Mutating a minibinder against an actinomycete lysophospholipase

The target is a lysophospholipase from Actinomycetes, or possibly one domain of it. Its sequence is: MSETDGGAGTGRTIVFIHGLWLTSASWQPWIDRFAARGHRGIAPEWPGMDRPLDELRAAPRAESRVGITEVTDSYAAVIASLPEAPILIGHSFGGLIVQMLLDRGVGEAGIALSPAPVRGVLRLPPATLRTSSPVLSKPATRHQLVGLTKAQWFYSFGNTLTRAESDELHARLHAPTPGRPLWQAAFANLNPKAVSRVDFGKVDRAPLLIIGADADHTVPASVSREAYQRQRRSGAITAYHESPGRPHLTAVVPGWEAVADFALDWALAPRSGEI

The binder is a 65-residue miniprotein, which starts as: MNREIKLGNYTLYSLALPNNKRELIVVKKLDSGKEHTHSVIIPADESAEVVESKYNDLLDKVDAD

Folding the sequences together gives this model.
């Protein structure tokens, strides 16, 4: 019996989920790499962002009430249209959305890269306060799209690059995105019924890998490690990896290929623990 | 039970009260050292959407002072 049919017939669907200040364009290199390994990648945009980047940038403070529930529901609807449960890979707020989807029983496995904290994750390092202040110091952003300047992006996303390299990525990839989800995250630990709550005791949750980045200013590795520590309480397959020397923009900056391969290899054969 | 978060010049509180209630409080500290405070009492089992709306109202009120 030929083993080659097994490889070709085992291709998976991966759903990629972007976070704040990015679009699905940032996932195209991962999509291409996984396609070369026989897997189909799709990267839906958040509600209201399925438009040319120039149009989004032309109205960078446009009214928006898109929140965590609206994003989660949008991806759940796309996933419901698929013939089989996909692997989920999310970055930042997309990593929070991965956790929300897995909590609903949606997805075969999930990988969360530097995930925004779900309710119950309590660490709030000084760098996180600084990266969130362009939004959270201005209450009007609850109802608007919000963007980062090149300087803010350099501190929060691209701090391991040269300033010129960080500015180039900002010019190519940065998008204004809804501010409401960050406010909802800020409210989360004030409300037992917050929309970003998950059952940390869910024994039948699909496998979850959290990848922290040790130079991340936006979601420092200590926040990602706390998310892992809470999620592992369920006894479901839960793993943690900490990427040395990588920033918040870990899915994009040089060396991302190793992160992508590691995430896919894990998703295909999930195992618990620190890896 | 009781929780708080500091967001720049704002501090947000959620305090447990008797009879299945919670008090939501927003404090804004000005550069002068003055503080503006507004609060509201809600059922403890209130939906996340309403809780968010109440904090939004309180934030608007402290900014209007």

The site is mostly helical. It includes the target's Leu136, Pro139 and Arg142, a stretch from Arg180 to Leu190, and the loop that follows. Below, residues numbered up to 65 are the binder's, and higher numbers are the target's. All structures and binding outcomes here are computer predictions, not measurements. Each mutant is made from, and compared with, the best design so far.

1. What happens with p.Tyr55Phe/p.Asp63Glu, both in the binder's helix? Tyr55 rests on the target's Phe187 and Leu190, while Asp63 only grazes Pro139. The mutant is a better predicted binder and is carried forward. Phe55 keeps the same partners, Glu63 packs against Pro139, and Asn56 gains a backbone hydrogen bond to Arg142. Shedding a hydroxyl beside nonpolar residues may help, as may the longer reach of glutamate, but the two cannot be separated.

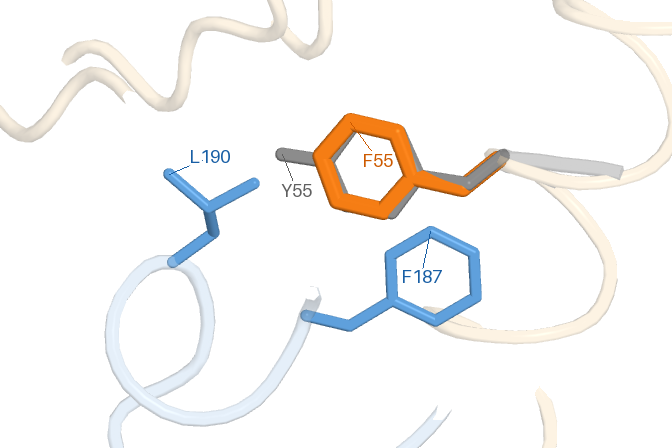
The p.Tyr55Phe mutation beside target Phe187 and Leu190, with the old side chain gray, the new one orange and target residues blue. Only one of the repeated predictions is pictured each time, with dashes for its possible hydrogen bonds; the discussion ignores those that don't recur across predictions.

2. How does p.Ala48His fare, in the helix where alanine touches the target's Ala194 and Val195? It is predicted to be harmless but no improvement, so alanine stays. Histidine meets the same residues, suggesting there is room for a ring but little to gain from it.

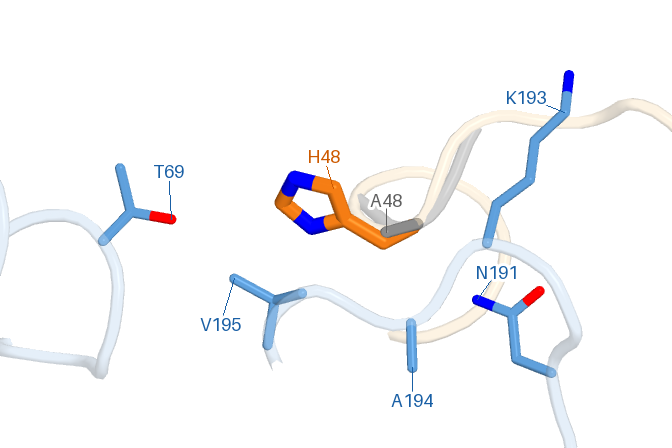
The p.Ala48His mutation with target Thr69, Asn191, Lys193, Ala194 and Val195.

3. Tyr10, on the second strand, lies against the target's Pro139, so what does p.Tyr10Glu do? Predicted binding is far weaker, and the mutation is dropped. No reliable bound arrangement emerges. Aromatic rings stack well on proline, and a charged carboxylate is probably a poor substitute.

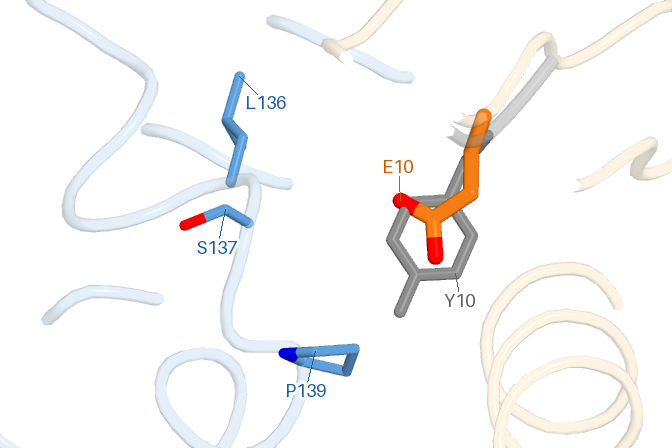
The p.Tyr10Glu mutation with target Leu136, Ser137 and Pro139.

4. What about p.Val51Gln/p.Glu63Val, where helix residues Val51 and Glu63 contact the target's Asn191 and Pro139, respectively? This mutant scores far below the best design so far and is set aside. Its placement on the target is uncertain. Valine is poorly suited to helices and glutamine replaces a compact nonpolar contact, so either could be responsible.

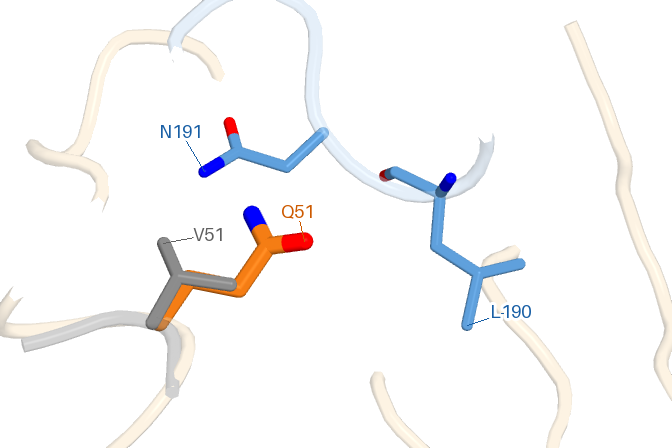
The p.Val51Gln mutation with target Leu190 and Asn191.

5. On the first strand, Leu7 touches the target's Leu136 and Ala186; how does p.Leu7Phe compare? The change is computed to be favorable and is kept. Phe7 retains Leu136 and trades Ala186 for Trp183. In this version of the binder, the ring seems to fit the hydrophobic surface better.

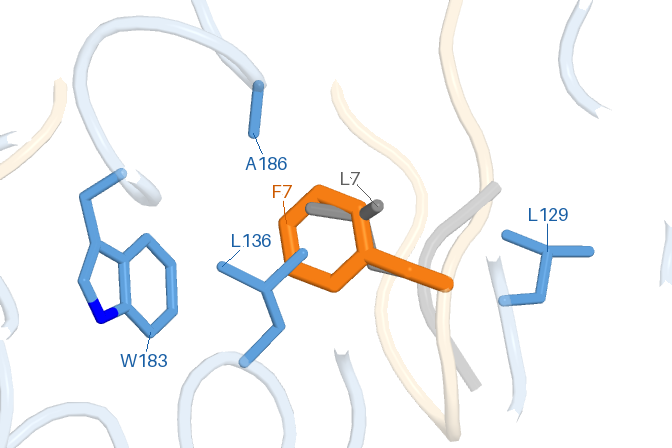
The p.Leu7Phe mutation with target Leu129, Leu136, Trp183 and Ala186.

6. What comes of p.Ile5Tyr/p.Tyr10Trp/p.Asn56Asp/p.Leu59Phe? On the strands, Ile5 contacts the target's Leu124, Ala186 and Leu190, and Tyr10 contacts Pro139. In the helix, Asn56 hydrogen-bonds to Arg142, and Leu59 lies against Arg142, Trp183 and Phe187. The combination is predicted to be very harmful and is discarded. The model cannot place it with confidence. Enlarging three side chains together may crowd the interface, though no single mutation can be blamed.

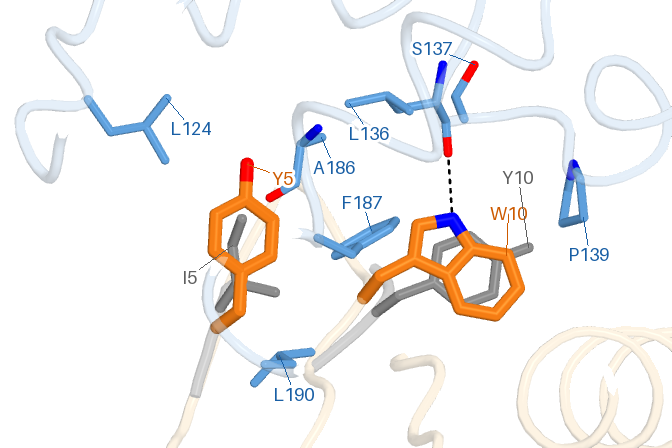
The p.Ile5Tyr and p.Tyr10Trp mutations with target Leu124, Leu136, Ser137, Pro139, Ala186, Phe187 and Leu190.

7. What does p.Phe55Leu do to the helix position that rests on the target's Phe187 and Leu190? Predicted binding is stronger, and this becomes the best design so far. Leu55 has the same partners, so the contacts alone do not explain the gain. A smaller, branched side chain may settle against them more easily than a ring.

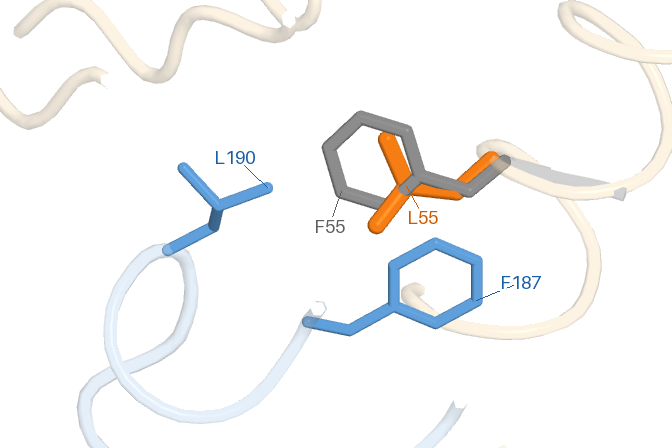
The p.Phe55Leu mutation with target Phe187 and Leu190.

8. How does the binder respond to p.Leu12Asn/p.Ser14Val/p.Asp60Glu/p.Glu63Tyr? In the starting design, strand residue Leu12 packs against the target's Phe187 and Leu190, and Ser14 hydrogen-bonds to the Leu190 backbone. In the helix, Asp60 forms a salt bridge with Arg142, and Glu63 now meets Pro139. The result is a much poorer predicted binder, which is not kept. It has no dependable binding geometry. Polar asparagine facing a hydrophobic patch is one plausible cause among several.

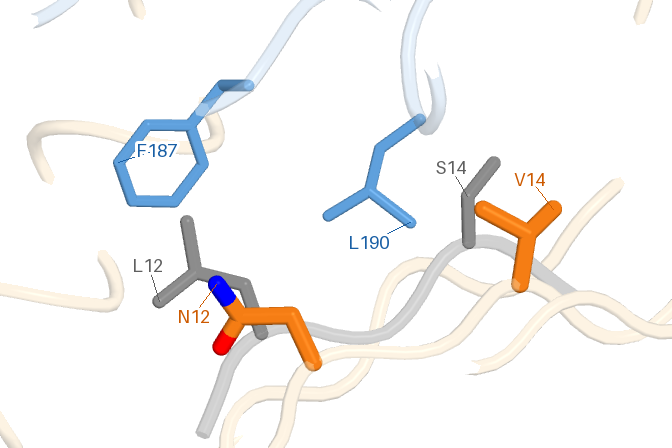
The p.Leu12Asn and p.Ser14Val mutations with target Phe187 and Leu190.

9. With Phe7 lying on the target's Leu136 and Trp183, what follows from the reversal p.Phe7Leu? It is computed to be strongly unfavorable, so phenylalanine remains. Leu7 reaches only Ala186, and nearby Ile5 loses Leu124 and Ala186. At this stage the ring appears to help seat the whole first strand.

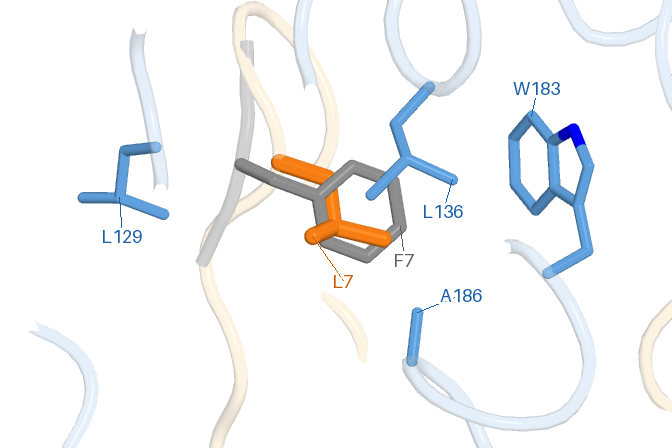
The p.Phe7Leu mutation with target Leu129, Leu136, Trp183 and Ala186.

10. Asn56 packs against and hydrogen-bonds to the target's Arg142, so what does p.Asn56Asp do alone? It scores far below the best design so far and is dropped. Asp56 does form salt bridges with Arg142 and Arg180, but Ile5 loses Leu124 and Ala186, and Glu52 loses Phe187. The new charge pairs may come at the expense of packing elsewhere.

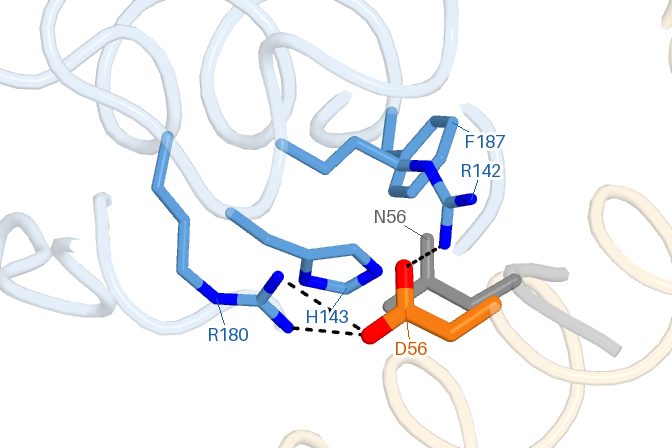
The p.Asn56Asp mutation with target Arg142, His143, Arg180 and Phe187.

11. What is the effect of p.Tyr10Trp/p.Leu24Gln/p.Asn56Asp/p.Leu59Phe? Tyr10 touches the target's Pro139, Asn56 bonds to Arg142, and Leu59 meets Arg142, Trp183 and Phe187; Leu24, on the third strand, has no lasting target contact. The mutant is a better predicted binder, and all four mutations are carried forward. Trp10 hydrogen-bonds to the Leu136 backbone and packs on Pro139, Trp183 and Phe187. Phe59 adds Pro139 to its partners, Asp56 pairs with Arg142 and Arg180, and Gln24 makes no steady contact. Ile5 shifts to Phe187, while Phe7 gains Leu129 and Ser133. The larger rings may supply packing that lets the aspartate fit. Mutant 6 shared three of these mutations, which casts suspicion on its Tyr5, although it also differed at positions 24 and 55.

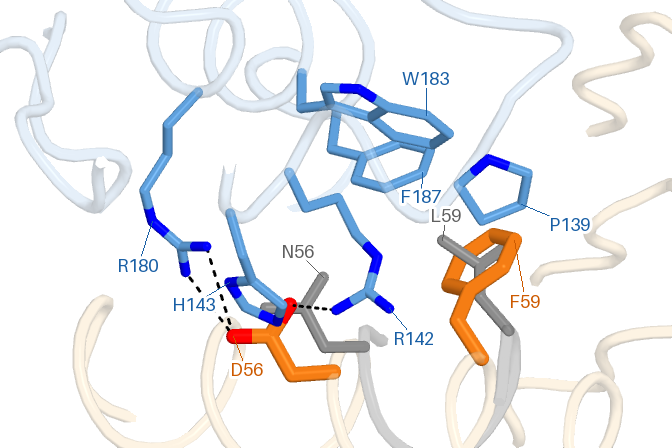
The p.Leu59Phe and p.Asn56Asp mutations with target Pro139, Arg142, His143, Arg180, Trp183 and Phe187.

12. Phe59 now sits among the target's Pro139, Arg142, Trp183 and Phe187; what does p.Phe59Leu change? Predicted binding becomes much weaker, and Phe59 is retained. Leucine misses Pro139, Ile5 loses Phe187, and Phe7 loses Leu129 and Ser133, although Ala48 picks up Lys193. This single reversal suggests that the ring at 59 helps hold the new arrangement together.

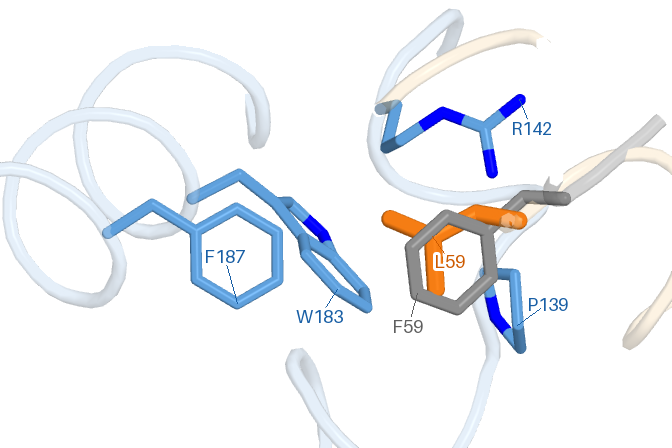
The p.Phe59Leu mutation with target Pro139, Arg142, Trp183 and Phe187.

13. What happens with p.Glu52Leu, where the helix glutamate forms a salt bridge with the target's Arg180 and a hydrogen bond with Gln184? The mutation is predicted to be very harmful and is left behind. No trustworthy complex is obtained. Leucine can make neither interaction, so it probably leaves these polar groups without a partner.

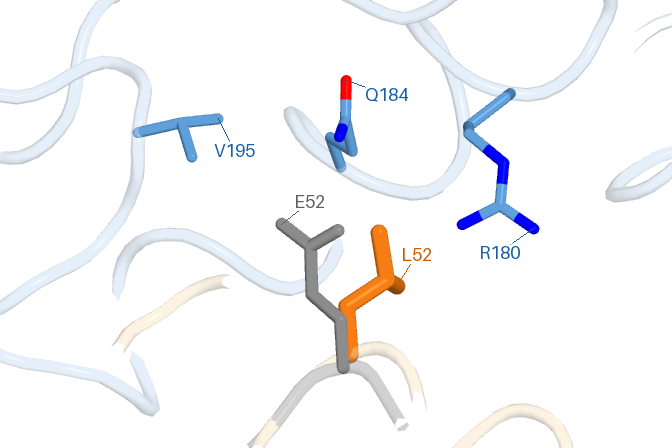
The p.Glu52Leu mutation with target Arg180, Gln184 and Val195.

14. How does p.Leu12Tyr/p.Asp45Glu fare, given that Leu12 contacts the target's Phe187 and the backbone of loop residue Asp45 hydrogen-bonds to Lys193? The pair is computed to be highly unfavorable and is not adopted. Tyr12 reaches both Phe187 and Leu190, and Glu63 gains Ala140, Arg142 and His143. However, Glu45 has no steady contact, Gly8 loses its backbone hydrogen bond to Ser137, Trp10 leaves Pro139, and Ala48 leaves Ala194. The binder seems to shift, and either mutation could be the cause.

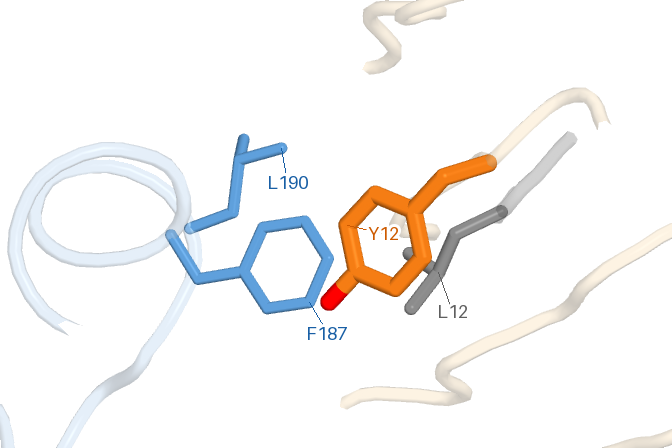
The p.Leu12Tyr mutation with target Phe187 and Leu190.

15. Arg22, on the third strand, now only brushes the target's Leu190, so what does p.Arg22Asp do? It yields a far poorer predicted binder, and arginine stays. Asp22 has no stable target contact. Leu12 gains Leu190, and Glu23 and Ile42 meet Pro192, but Phe7 loses Ser133, Gly8 loses Ser137, and Trp10 loses Pro139. The slight original contact cannot explain so large an effect; reversing the charge may alter how the binder sits.

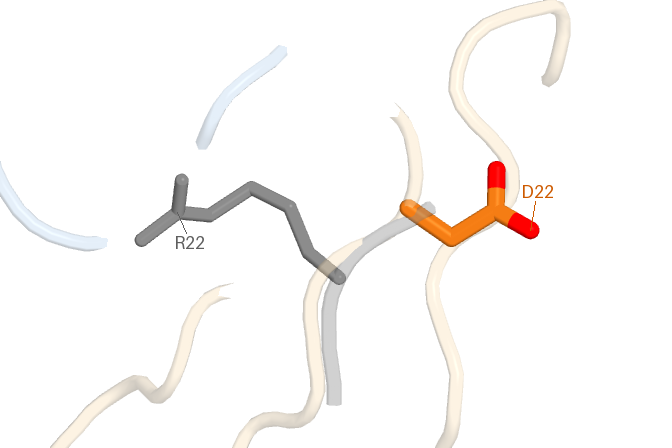
The p.Arg22Asp mutation, with the old binder laid onto the new pose and no target residue close enough to be drawn.

16. What is the result of p.Phe7Ala, now that Phe7 spans the target's Leu129, Ser132, Ser133 and Leu136? Predicted binding is about unchanged, and the best design so far keeps Phe7. Ala7 touches only Leu136 and Gly8 loses its bond to Ser137, but Trp10 gains packing on Leu136. Tryptophan may compensate in a way that Tyr10 could not in mutant 9.

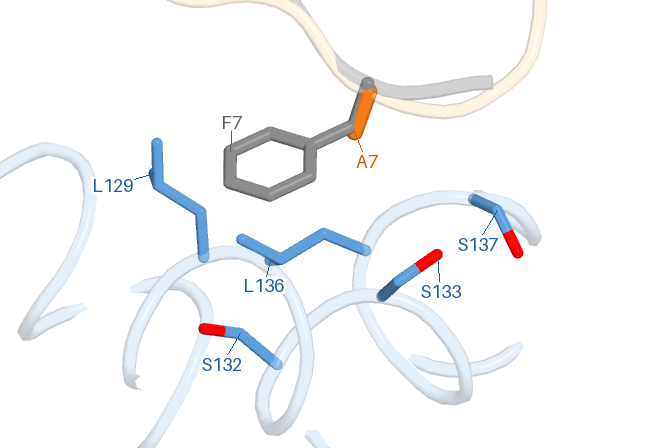
The p.Phe7Ala mutation with target Leu129, Ser132, Ser133, Leu136 and Ser137.

17. What about p.Asp56Thr/p.Phe59Leu? Asp56 pairs with the target's Arg142 and Arg180, while Phe59 contacts Pro139, Arg142, Trp183 and Phe187. The mutant scores far below the best design so far and is discarded. Its binding mode is unresolved. Threonine cannot form salt bridges, but p.Phe59Leu alone already causes a large predicted loss, so the role of position 56 remains unclear.

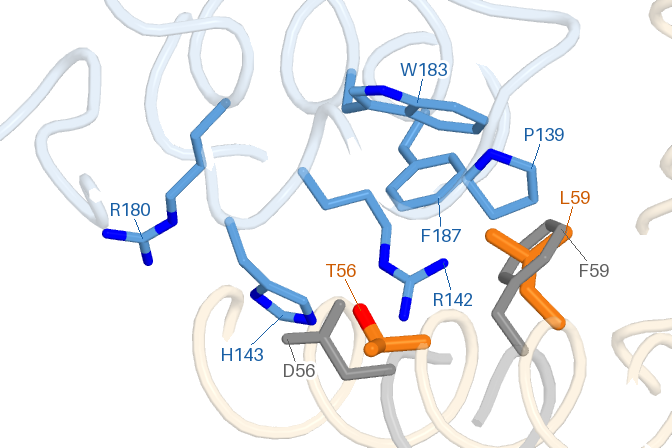
The p.Phe59Leu and p.Asp56Thr mutations with target Pro139, Arg142, His143, Arg180, Trp183 and Phe187.

18. How does p.Phe7Tyr compare, at the ring lying along the target's Leu129, Ser132, Ser133 and Leu136? It is predicted to be harmless, with no clear gain, so phenylalanine stays. Tyr7 keeps the same contacts, and its hydroxyl appears to make little difference.

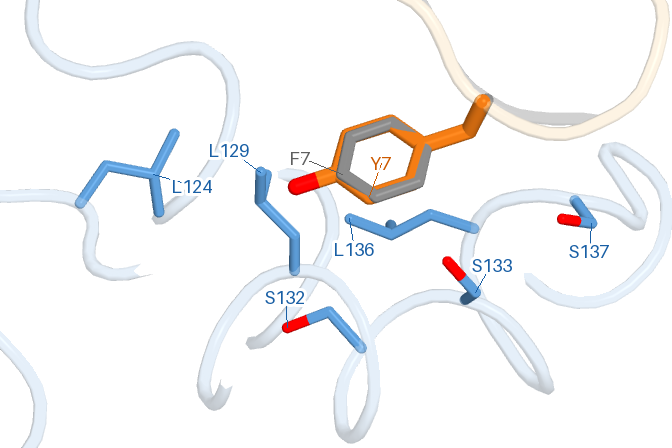
The p.Phe7Tyr mutation with target Leu124, Leu129, Ser132, Ser133, Leu136 and Ser137.

The best design overall is mutant 11, a far better predicted binder than the start, with a confidently modelled interface. It carries p.Leu7Phe/p.Tyr10Trp/p.Leu24Gln/p.Tyr55Leu/p.Asn56Asp/p.Leu59Phe/p.Asp63Glu, and its sequence is: MNREIKFGNWTLYSLALPNNKREQIVVKKLDSGKEHTHSVIIPADESAEVVESKLDDLFDKVEAD

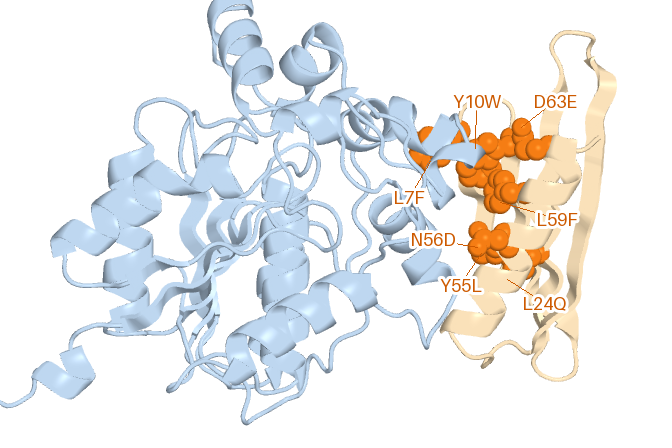
The whole final complex, with the target pale blue, the binder pale orange and side chains that differ from the start as orange spheres.

The predictions favor a binder that covers the target's Pro139, Trp183 and Phe187 with aromatic rings, here Trp10 and Phe59. Smaller aliphatic side chains at binder positions 5, 12 and 55 complete the packing around Phe187 and Leu190, with leucine preferred to phenylalanine at 55. Beside this patch, the target's Arg142 and Arg180 are met by acidic Glu52, Asp56 and Asp60. Glu52 has the clearest support, while Asp56 is favorable only as part of a combination with the larger rings. Position 48 accepts alanine or histidine, and position 7 accepts phenylalanine, tyrosine or alanine in the final setting.

The predictions argue against glutamate at 10, leucine at 52, aspartate in place of Arg22, and shrinking Phe59 once its neighbors have changed. Tyrosine at 5 or 12 is suspect, though neither is tested alone, and a new salt bridge is best avoided when it costs the surrounding hydrophobic packing.